Client: What is the target?

Consultant: It is uS19, a protein of the small ribosomal subunit, from Aliarcobacter butzleri. The site combines a loop near its N terminus, the following helix, and two stretches later in the chain.

Client: The target sequence is: MARSIKKGPFVDAHLMKKVLSANSANDKKPIKTWSRRSTVLPEMIGITFNVHNGRNFVPVLITENHVGYKLGEFAPTRTFKGHKGSVQRKA

The starting antibody Fv is: VH: EVQLVESGGGLVQPGGSLRLSCAASGFTLSNTAMHWVRQAPGKGLEWVAYIYTDYGVTSYADSVKGRFTISADTSKNTAYLQMNSLRAEDTAVYYCARGPYYDDDSGRRPASNALDYWGQGTLVTVSS VL: DIQMTQSPSSLSASVGDRVTITCRASQSVKRFLAWYQQKPGKAPKLLIYSADNLQSGVPSRFSGSRSGTDFTLTISSLQPEDFATYYCQQDLFPPFTFGQGTKVEIK

Structure prediction before any mutation:
């Protein structure tokens, strides 16, 4: 386990570097990412992420209401047989 | 009890180097953000740098970029500020501070970059 | 960079007075604004985070509010121990700039 929920938020370093670079340059281009497990931090507000859900990239514009949740919570996966959250979904 | 203790300050000539240490106790640096904030004599607070400790992701104020390097050693529970090419305008008390990225299983903590614990500071004087 | 402008730069007030300090961001920082108190020779102390949340252990006479890019710290009944300098800080994204400070003096 690369991080514990008890110990604070996880953020992939390469994603955070892109976030800080975009903020510094005032760059509004969407950021493509596979990092569903990263926690949304305040620095990410106003950025659109194209978040991979296993098949497609889902565009997610980050607002202050997203802070504290994982990016992947806003790009739902689809189950193989009725897609994510049905047959294969566990807790 | 959360504590942050800075050390390594002192008198140095312009162009010199110093390394500041921030020893943390009462929490682990893992999964935290650590900051340095400075205050020149008689002046206000100036944010200097931060690091997300486990990931090594850093950001710096323009006034120190390229000269200062923030780092952390989570095995020693200590953050560092390496200061090179020091100038007279770097004279200040340097504080280390913790961002509140502490997550507690019993409830959701607020997600912000506010600095909830500060050390007492270490003085850096850059003078001929 | 986001500029944080505090006013007033200093004020004098009597014990029991209501004191209001304002902080204006040069652009939206949403609710990501913190207030700190610093007494002479001491490190700053967090009072308010996320614009209006009182930090644990801070007396309830302190409160924060937000209207757009304007933020206010209020001390409802000034006490002698509230003699200090107060700073706001935007904490949305780096550089996490501070206001210039407001010195509160007891008359």
């Amino acid at each position: 386990m690369a991080r514990s929920i008890k110990k604070g938020p996880f953020v992939d370093a390469h994603l955070m570097k892109k976030v800080l670079s975009a903020n510094s340059a005032n760059d509004k281009k969407p950021i493509k990412t596979w990092s569903r497990r990263s926690t949304v931090l305040p620095e990410m507000i106003g950025i659109t992420f194209n978040v991979h859900n296993g098949r497609n990239f889902v565009p997610v514009l980050i607002t202050e209401n997203h802070v504290g949740y994982k990016l992947g919570e806003f790009a739902p996966t689809r189950t193989f047989k009725g897609h994510k959250g049905s047959v294969q979904r566990k807790a | 009890e959360v504590q942050l203790v800075e050390s390594g300050g002192g008198l140095v000539q312009p162009g010199g180097s110093l390394r500041l240490s921030c020893a943390a106790s009462g929490f682990t640096l893992s999964n935290t953000a650590m900051h340095w904030v400075r205050q020149a004599p008689g002046k206000g607070l100036e944010w200097v740098a931060y690091i997300y400790t486990d990931y090594g992701v850093t950001s710096y104020a323009d006034s120190v970029k390229g000269r200062f390097t923030i780092s952390a050693d989570t095995s020693k529970n200590t953050a560092y500020l390496q200061m090179n090419s020091l100038r007279a305008e770097d004279t200040a008390v340097y504080y280390c501070a913790r961002g509140p990225y502490y997550d507690d299983d019993s409830g959701r903590r607020p997600a912000s970059n506010a600095l909830d614990y500060w050390g007492q500071g270490t003085l850096v004087t850059v003078s001929s | 960079d986001i500029q944080m402008t505090q006013s007033p730069s200093s004020l004098s007030a009597s014990v029991g007075d209501r004191v209001t300090i304002t902080c204006r961001a040069s652009q939206s920082v949403k609710r990501f604004l913190a207030w700190y108190q610093q007494k002479p020779g001491k490190a700053p102390k967090l009072l308010i985070y996320s614009a209006d949340n009182l930090q644990s252990g801070v007396p309830s006479r302190f409160s924060g509010s937000r209207s757009g890019t304007d933020f206010t710290l209020t001390i409802s009944s000034l006490q002698p121990e509230d003699f200090a300098t107060y700073y706001c800080q935007q904490d949305l994204f780096p550089p996490f700039t501070f206001g210039q400070g407001t010195k509160v003096e007891i008359k």

Consultant: Numbering runs sequentially along each chain. Antibody residues carry VH or VL, and all others are the target's. Every structure and change in binding here is predicted, not measured.

Client: The first trial makes two VH substitutions, D to F at position 103 and N to G at position 113. Is the variant a stronger binder?

Consultant: No, it is predicted to be far weaker, with no reliable placement on the target. In CDR-H3, VH D103 only grazes I5, but VH N113 hydrogen-bonds to E43. Glycine has no side chain to donate that bond, a plausible cause, though the substitutions aren't separated.

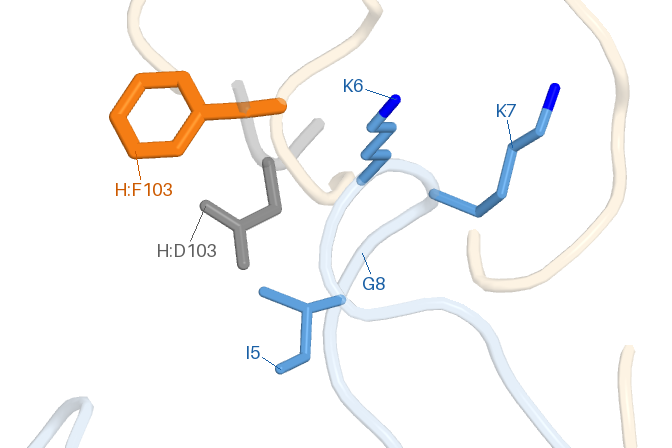
VH D to F at position 103, overlaid on the earlier pose near I5, K6, K7 and G8, with the old side chain gray, the new orange and target residues blue. In every panel, a dashed line is a polar contact in that particular model; the text follows the consensus of the predictions, so the two can differ.

Client: I'm curious whether VH N to F at position 31, with VH A to V at position 111, holds the target more firmly.

Consultant: Yes, more firmly in the prediction, so this becomes the working design. In CDR-H1, VH N31 touches G8, whereas phenylalanine lies against K7, G8 and F10 and gains a backbone hydrogen bond with G8. VH A111 brushes P42, V67 and G68, while valine makes no lasting contact here. The ring's broader coverage seems the likelier contributor.

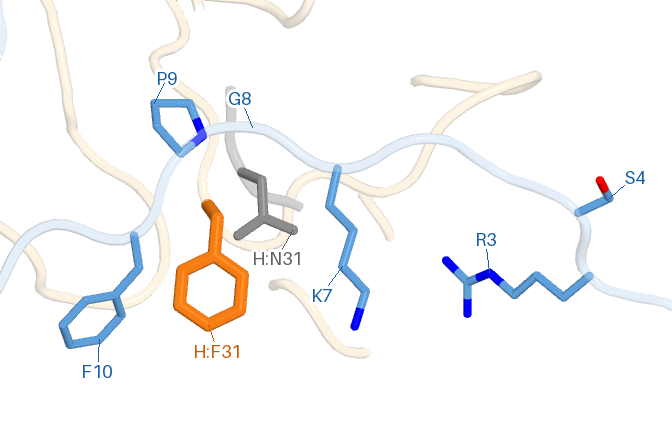
VH N to F at position 31, beside K7, G8, P9 and F10.

Client: Would VH Y to I at position 55, with VL P to R at position 94, make a stronger or weaker candidate?

Consultant: Weaker, the prediction suggests. In CDR-H2, VH Y55 contacts F10, V11 and A13 and hydrogen-bonds to the V11 backbone; isoleucine meets A13 and M16 instead. VL R94 touches L20 as proline does, but nearby VL L92 loses I45 and its backbone bond with E43. Removing the rigid proline may unsettle CDR-L3.

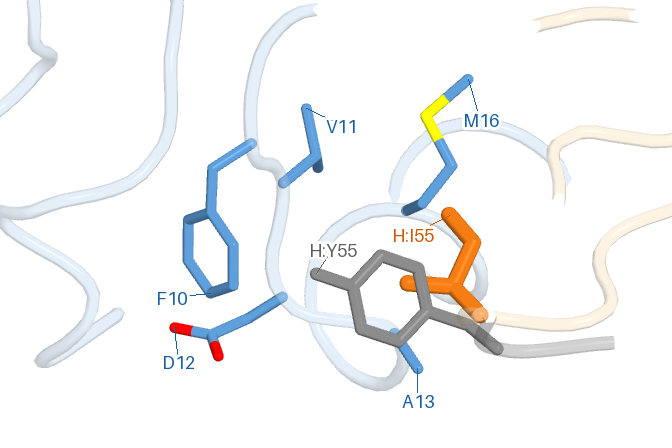
VH Y to I at position 55, near F10, V11, A13 and M16.

Client: Is a variant with VH Y to G at position 102 and VH N to I at position 113 a stronger binder?

Consultant: No, it is predicted to be much weaker, and its position on the target is uncertain. VH Y102 covers K7, G8 and P9 and hydrogen-bonds to the G8 backbone. Glycine removes that ring, while isoleucine cannot replace the bond from VH N113 to E43. Either loss could matter.

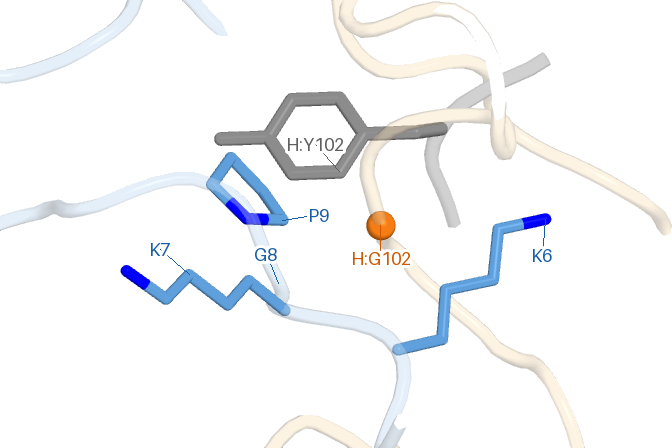
VH Y to G at position 102, beside K6, K7, G8 and P9.

Client: Does VH Y to I at position 55, now with VL K to A at position 30, leave the target more firmly bound?

Consultant: Yes, far more firmly in the model, and both enter the working design. Isoleucine again trades the F10 and V11 contacts for a nonpolar patch at A13 and M16. In CDR-L1, VL A30 touches E64 as lysine does, but the pose shifts and framework residue VL R66 gains a salt bridge with E64. Shortening the lysine may make room for that. The same isoleucine appears in an earlier setback, so its context seems to matter.

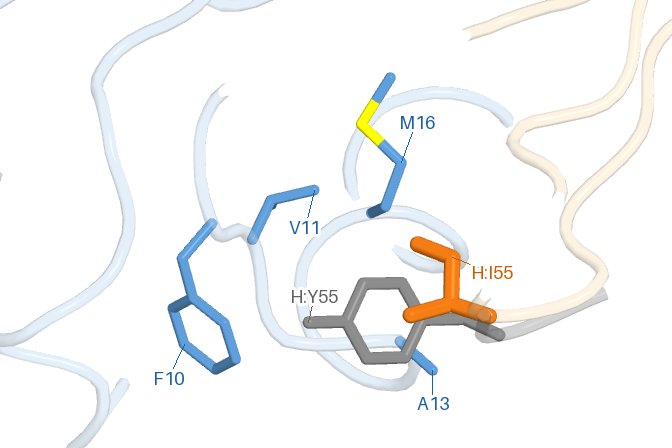
VH Y to I at position 55, with F10, V11, A13 and M16.

Client: Would VH Y to Q at position 101, with VL R to F at position 31, be stronger or weaker?

Consultant: Much weaker by prediction, and in a different pose. VH Y101 rests against K6 and K7 and hydrogen-bonds to the K6 backbone, while VL R31 lightly meets E64. Neither replacement keeps a consistent contact. Losing both a ring along the lysines and a positive charge near glutamate may loosen opposite ends of the site.

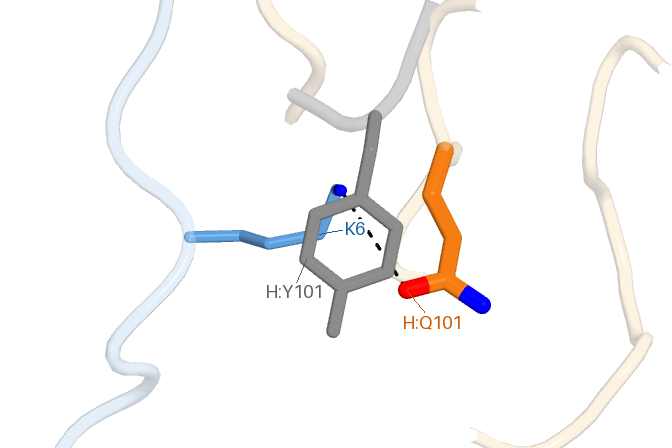
VH Y to Q at position 101 near K6, with the old binder overlaid on the new pose.

Client: Is a variant with VH I to Y at position 55 and VH G to D at position 107 a stronger binder?

Consultant: No, it is predicted to be weaker. The restored tyrosine keeps A13 but exchanges M16 for F10. Neither residue at VH 107 engages the target steadily. That hints at a preference for isoleucine in this pose, although aspartate could affect CDR-H3 indirectly.

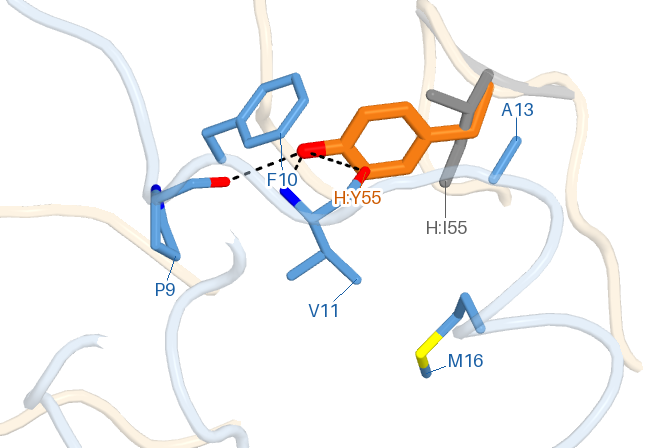
VH I to Y at position 55, near F10, A13 and M16.

Client: I wonder whether VH Y to Q at position 101, with VH Y to W at position 102, grips more firmly.

Consultant: No, less firmly, as modelled. Tryptophan keeps the contacts of VH Y102 with G8 and P9 and adds a hydrogen bond to the G8 backbone. Glutamine gives up K6 and K7 and only skims G8, which probably outweighs anything the larger ring offers.

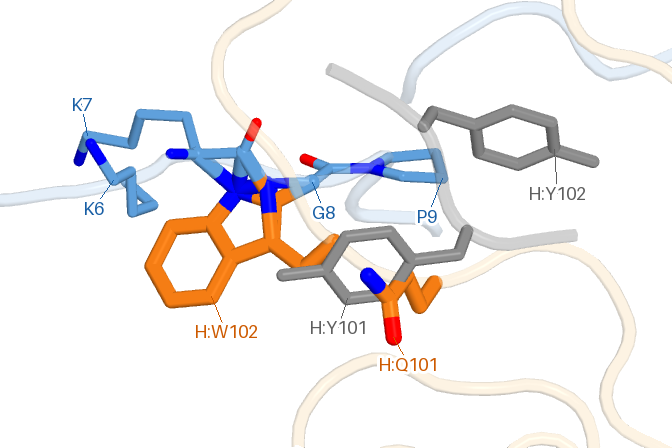
VH Y to Q at position 101 and Y to W at position 102 beside K6 through P9, with the old binder overlaid on the new pose.

Client: Would VH Y to H at position 52, with VL L to K at position 92, be a stronger or weaker candidate?

Consultant: Stronger, it seems from the prediction, and the working design takes both. Histidine keeps M16 but loses the tyrosine's L41 contact and hydrogen bond to E43. VL K92 retains I45 and the backbone bond with E43, but drops P42. These contacts don't explain the gain. A positive charge near E43 might help, though no salt bridge appears.

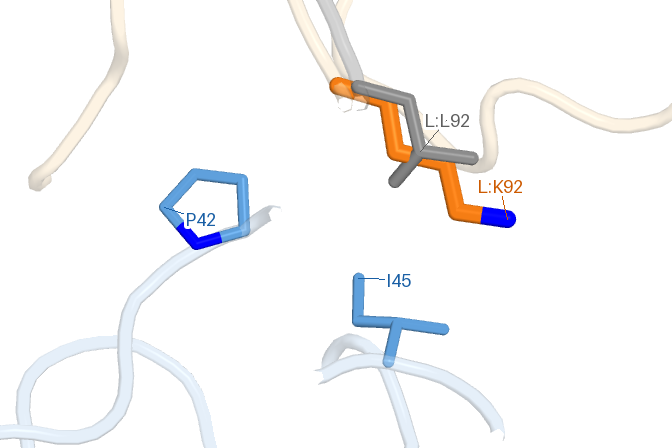
VL L to K at position 92, beside P42 and I45.

Client: Is a variant with VH F to W at position 31 and VH T to S at position 32 a stronger binder?

Consultant: No, it is expected to bind about as well, so the working design stays. Tryptophan preserves the K7 and G8 contacts, backbone bond included, and reaches F10. Serine loses the threonine's faint touch on G8. Either large ring appears to suit this loop.

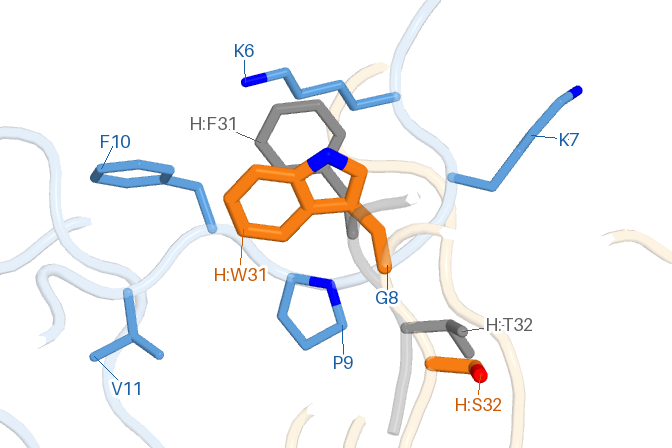
VH F to W at position 31 and T to S at position 32, near K7, G8 and F10.

Client: Does VH Y to F at position 50, with VH I to L at position 55, leave the target more firmly bound?

Consultant: No, less firmly in the prediction. Phenylalanine lacks the hydroxyl that bonds VH Y50 to E43, and merely brushes L20. Leucine keeps A13 but not M16. VH H52 also loses M16, and VH F31 its backbone bond with G8, so these conservative changes seem to disturb the wider fit.

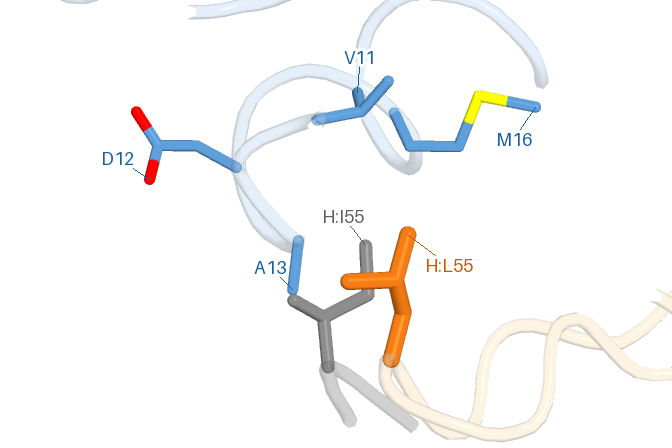
VH I to L at position 55, near A13 and M16.

Client: Would VH D to L at position 103, with VH D to E at position 104, be stronger or weaker?

Consultant: Neither; it seems equivalent in the model and isn't carried forward. Both aspartates only graze K6. Glutamate does likewise, and leucine has no lasting contact, suggesting that these positions contribute little.

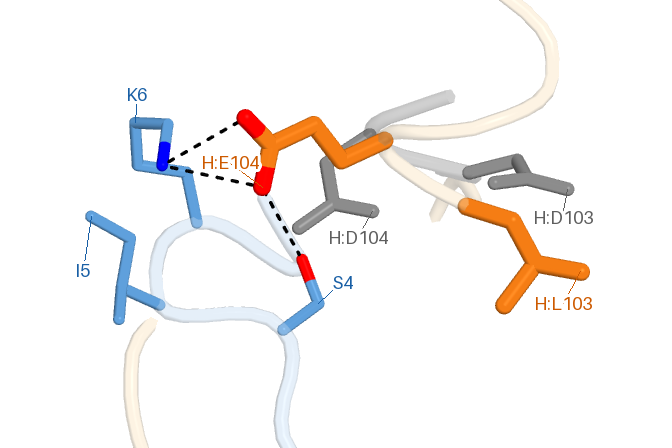
VH D to L at position 103 and D to E at position 104, near S4, I5 and K6.

Client: Is a variant with VH S to P at position 30 and VH Y to E at position 101 a stronger binder?

Consultant: No, it is predicted to be far weaker, and the pose shifts. Proline loses the serine's light touch on K7. Glutamate abandons the tyrosine's contact with K6 and just skims K7. As with glutamine, the missing ring may be the problem, despite a charge that complements lysine, though proline could also strain CDR-H1.

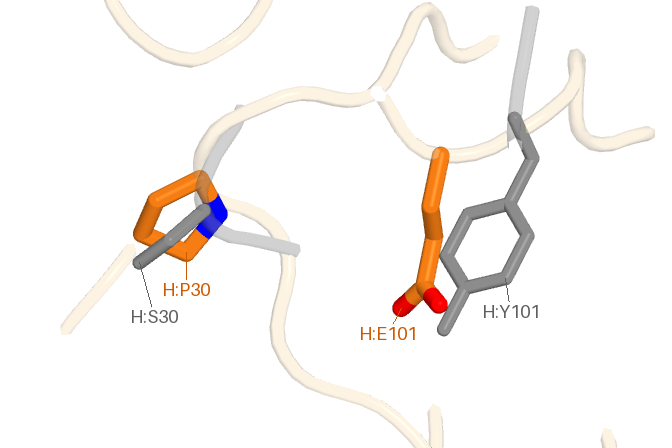
VH S to P at position 30 and Y to E at position 101, with the old binder overlaid on the new pose and no target residue close enough to show.

Client: I'm curious whether VH G to R at position 26, with VH S to T at position 112, binds more firmly.

Consultant: No, about as firmly by prediction, so neither is kept. VH 26 has no regular contact before or after, and threonine brushes P42 just as serine does. Both appear peripheral.

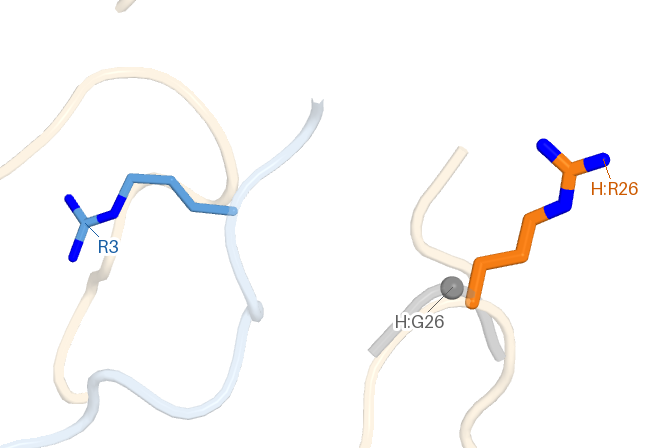
VH G to R at position 26, near R3.

Client: Would VH F to W at position 27, with VH V to S at position 57, be stronger or weaker?

Consultant: Far weaker, according to the prediction. VH V57 nestles against A13, M16 and K17, whereas small, polar serine only skims these and L20. Neither ring at VH 27 engages the target steadily. Lost hydrophobic contact on the helix is the likelier cause, though tryptophan could disturb the antibody itself.

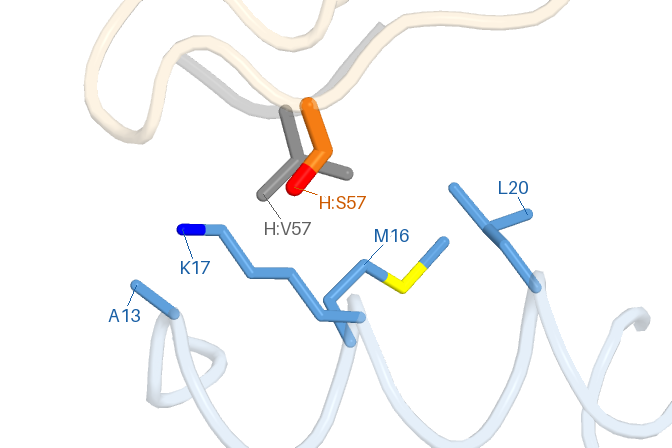
VH V to S at position 57, facing A13, M16, K17 and L20.

Client: Is a variant with VH V to M at position 57 and VL F to N at position 96 a stronger binder?

Consultant: No, it is predicted to be much weaker. Methionine leaves A13, M16 and K17 for L20, and asparagine loses the slight contact of VL F96 with E43. VL K92 gains P42, but VH Y50 loses its E43 bond and VH H52 loses M16. Shape, as well as hydrophobicity, seems to matter at VH 57, though the partner substitution may share the blame.

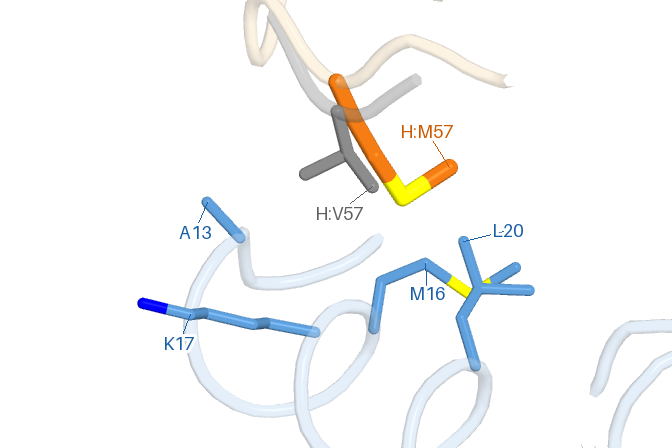
VH V to M at position 57, facing A13, M16, K17 and L20.

Client: Which design is best overall?

Consultant: The working design from the ninth trial, predicted to bind far better than the start, with a confidently modelled interface. It carries VH F31, H52, I55 and V111, and VL A30 and K92.

Its sequence is: VH: EVQLVESGGGLVQPGGSLRLSCAASGFTLSFTAMHWVRQAPGKGLEWVAYIHTDIGVTSYADSVKGRFTISADTSKNTAYLQMNSLRAEDTAVYYCARGPYYDDDSGRRPVSNALDYWGQGTLVTVSS VL: DIQMTQSPSSLSASVGDRVTITCRASQSVARFLAWYQQKPGKAPKLLIYSADNLQSGVPSRFSGSRSGTDFTLTISSLQPEDFATYYCQQDKFPPFTFGQGTKVEIK

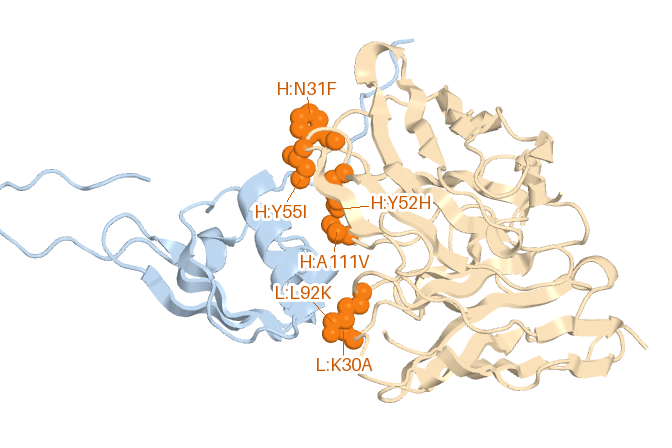
The final complex, with the target pale blue, the binder pale orange and side chains that differ from the start as orange spheres.

Client: What does this target want from a binder?

Consultant: With substitutions always paired, individual preferences are inferences. The predictions favor aromatic rings along K6 through P9, at VH 31, 101 and 102. On the helix, they favor compact, branched hydrophobic side chains, VH I55 and V57, against A13 and M16, with VH H52 alongside and VL P94 at L20.

E43 appears to want hydrogen bonds from VH Y50, VH N113 and the VL K92 backbone. E64 pairs with VL R31 and R66 beside a small VL A30, while VL F32 and VH V111 cover the nonpolar surface around V67.

The predictions argue against removing the hydrogen-bond donors at VH 50 and 113, putting glutamine or glutamate at VH 101, stripping the ring from VH 102, or replacing VH V57 with something small and polar or long and flexible.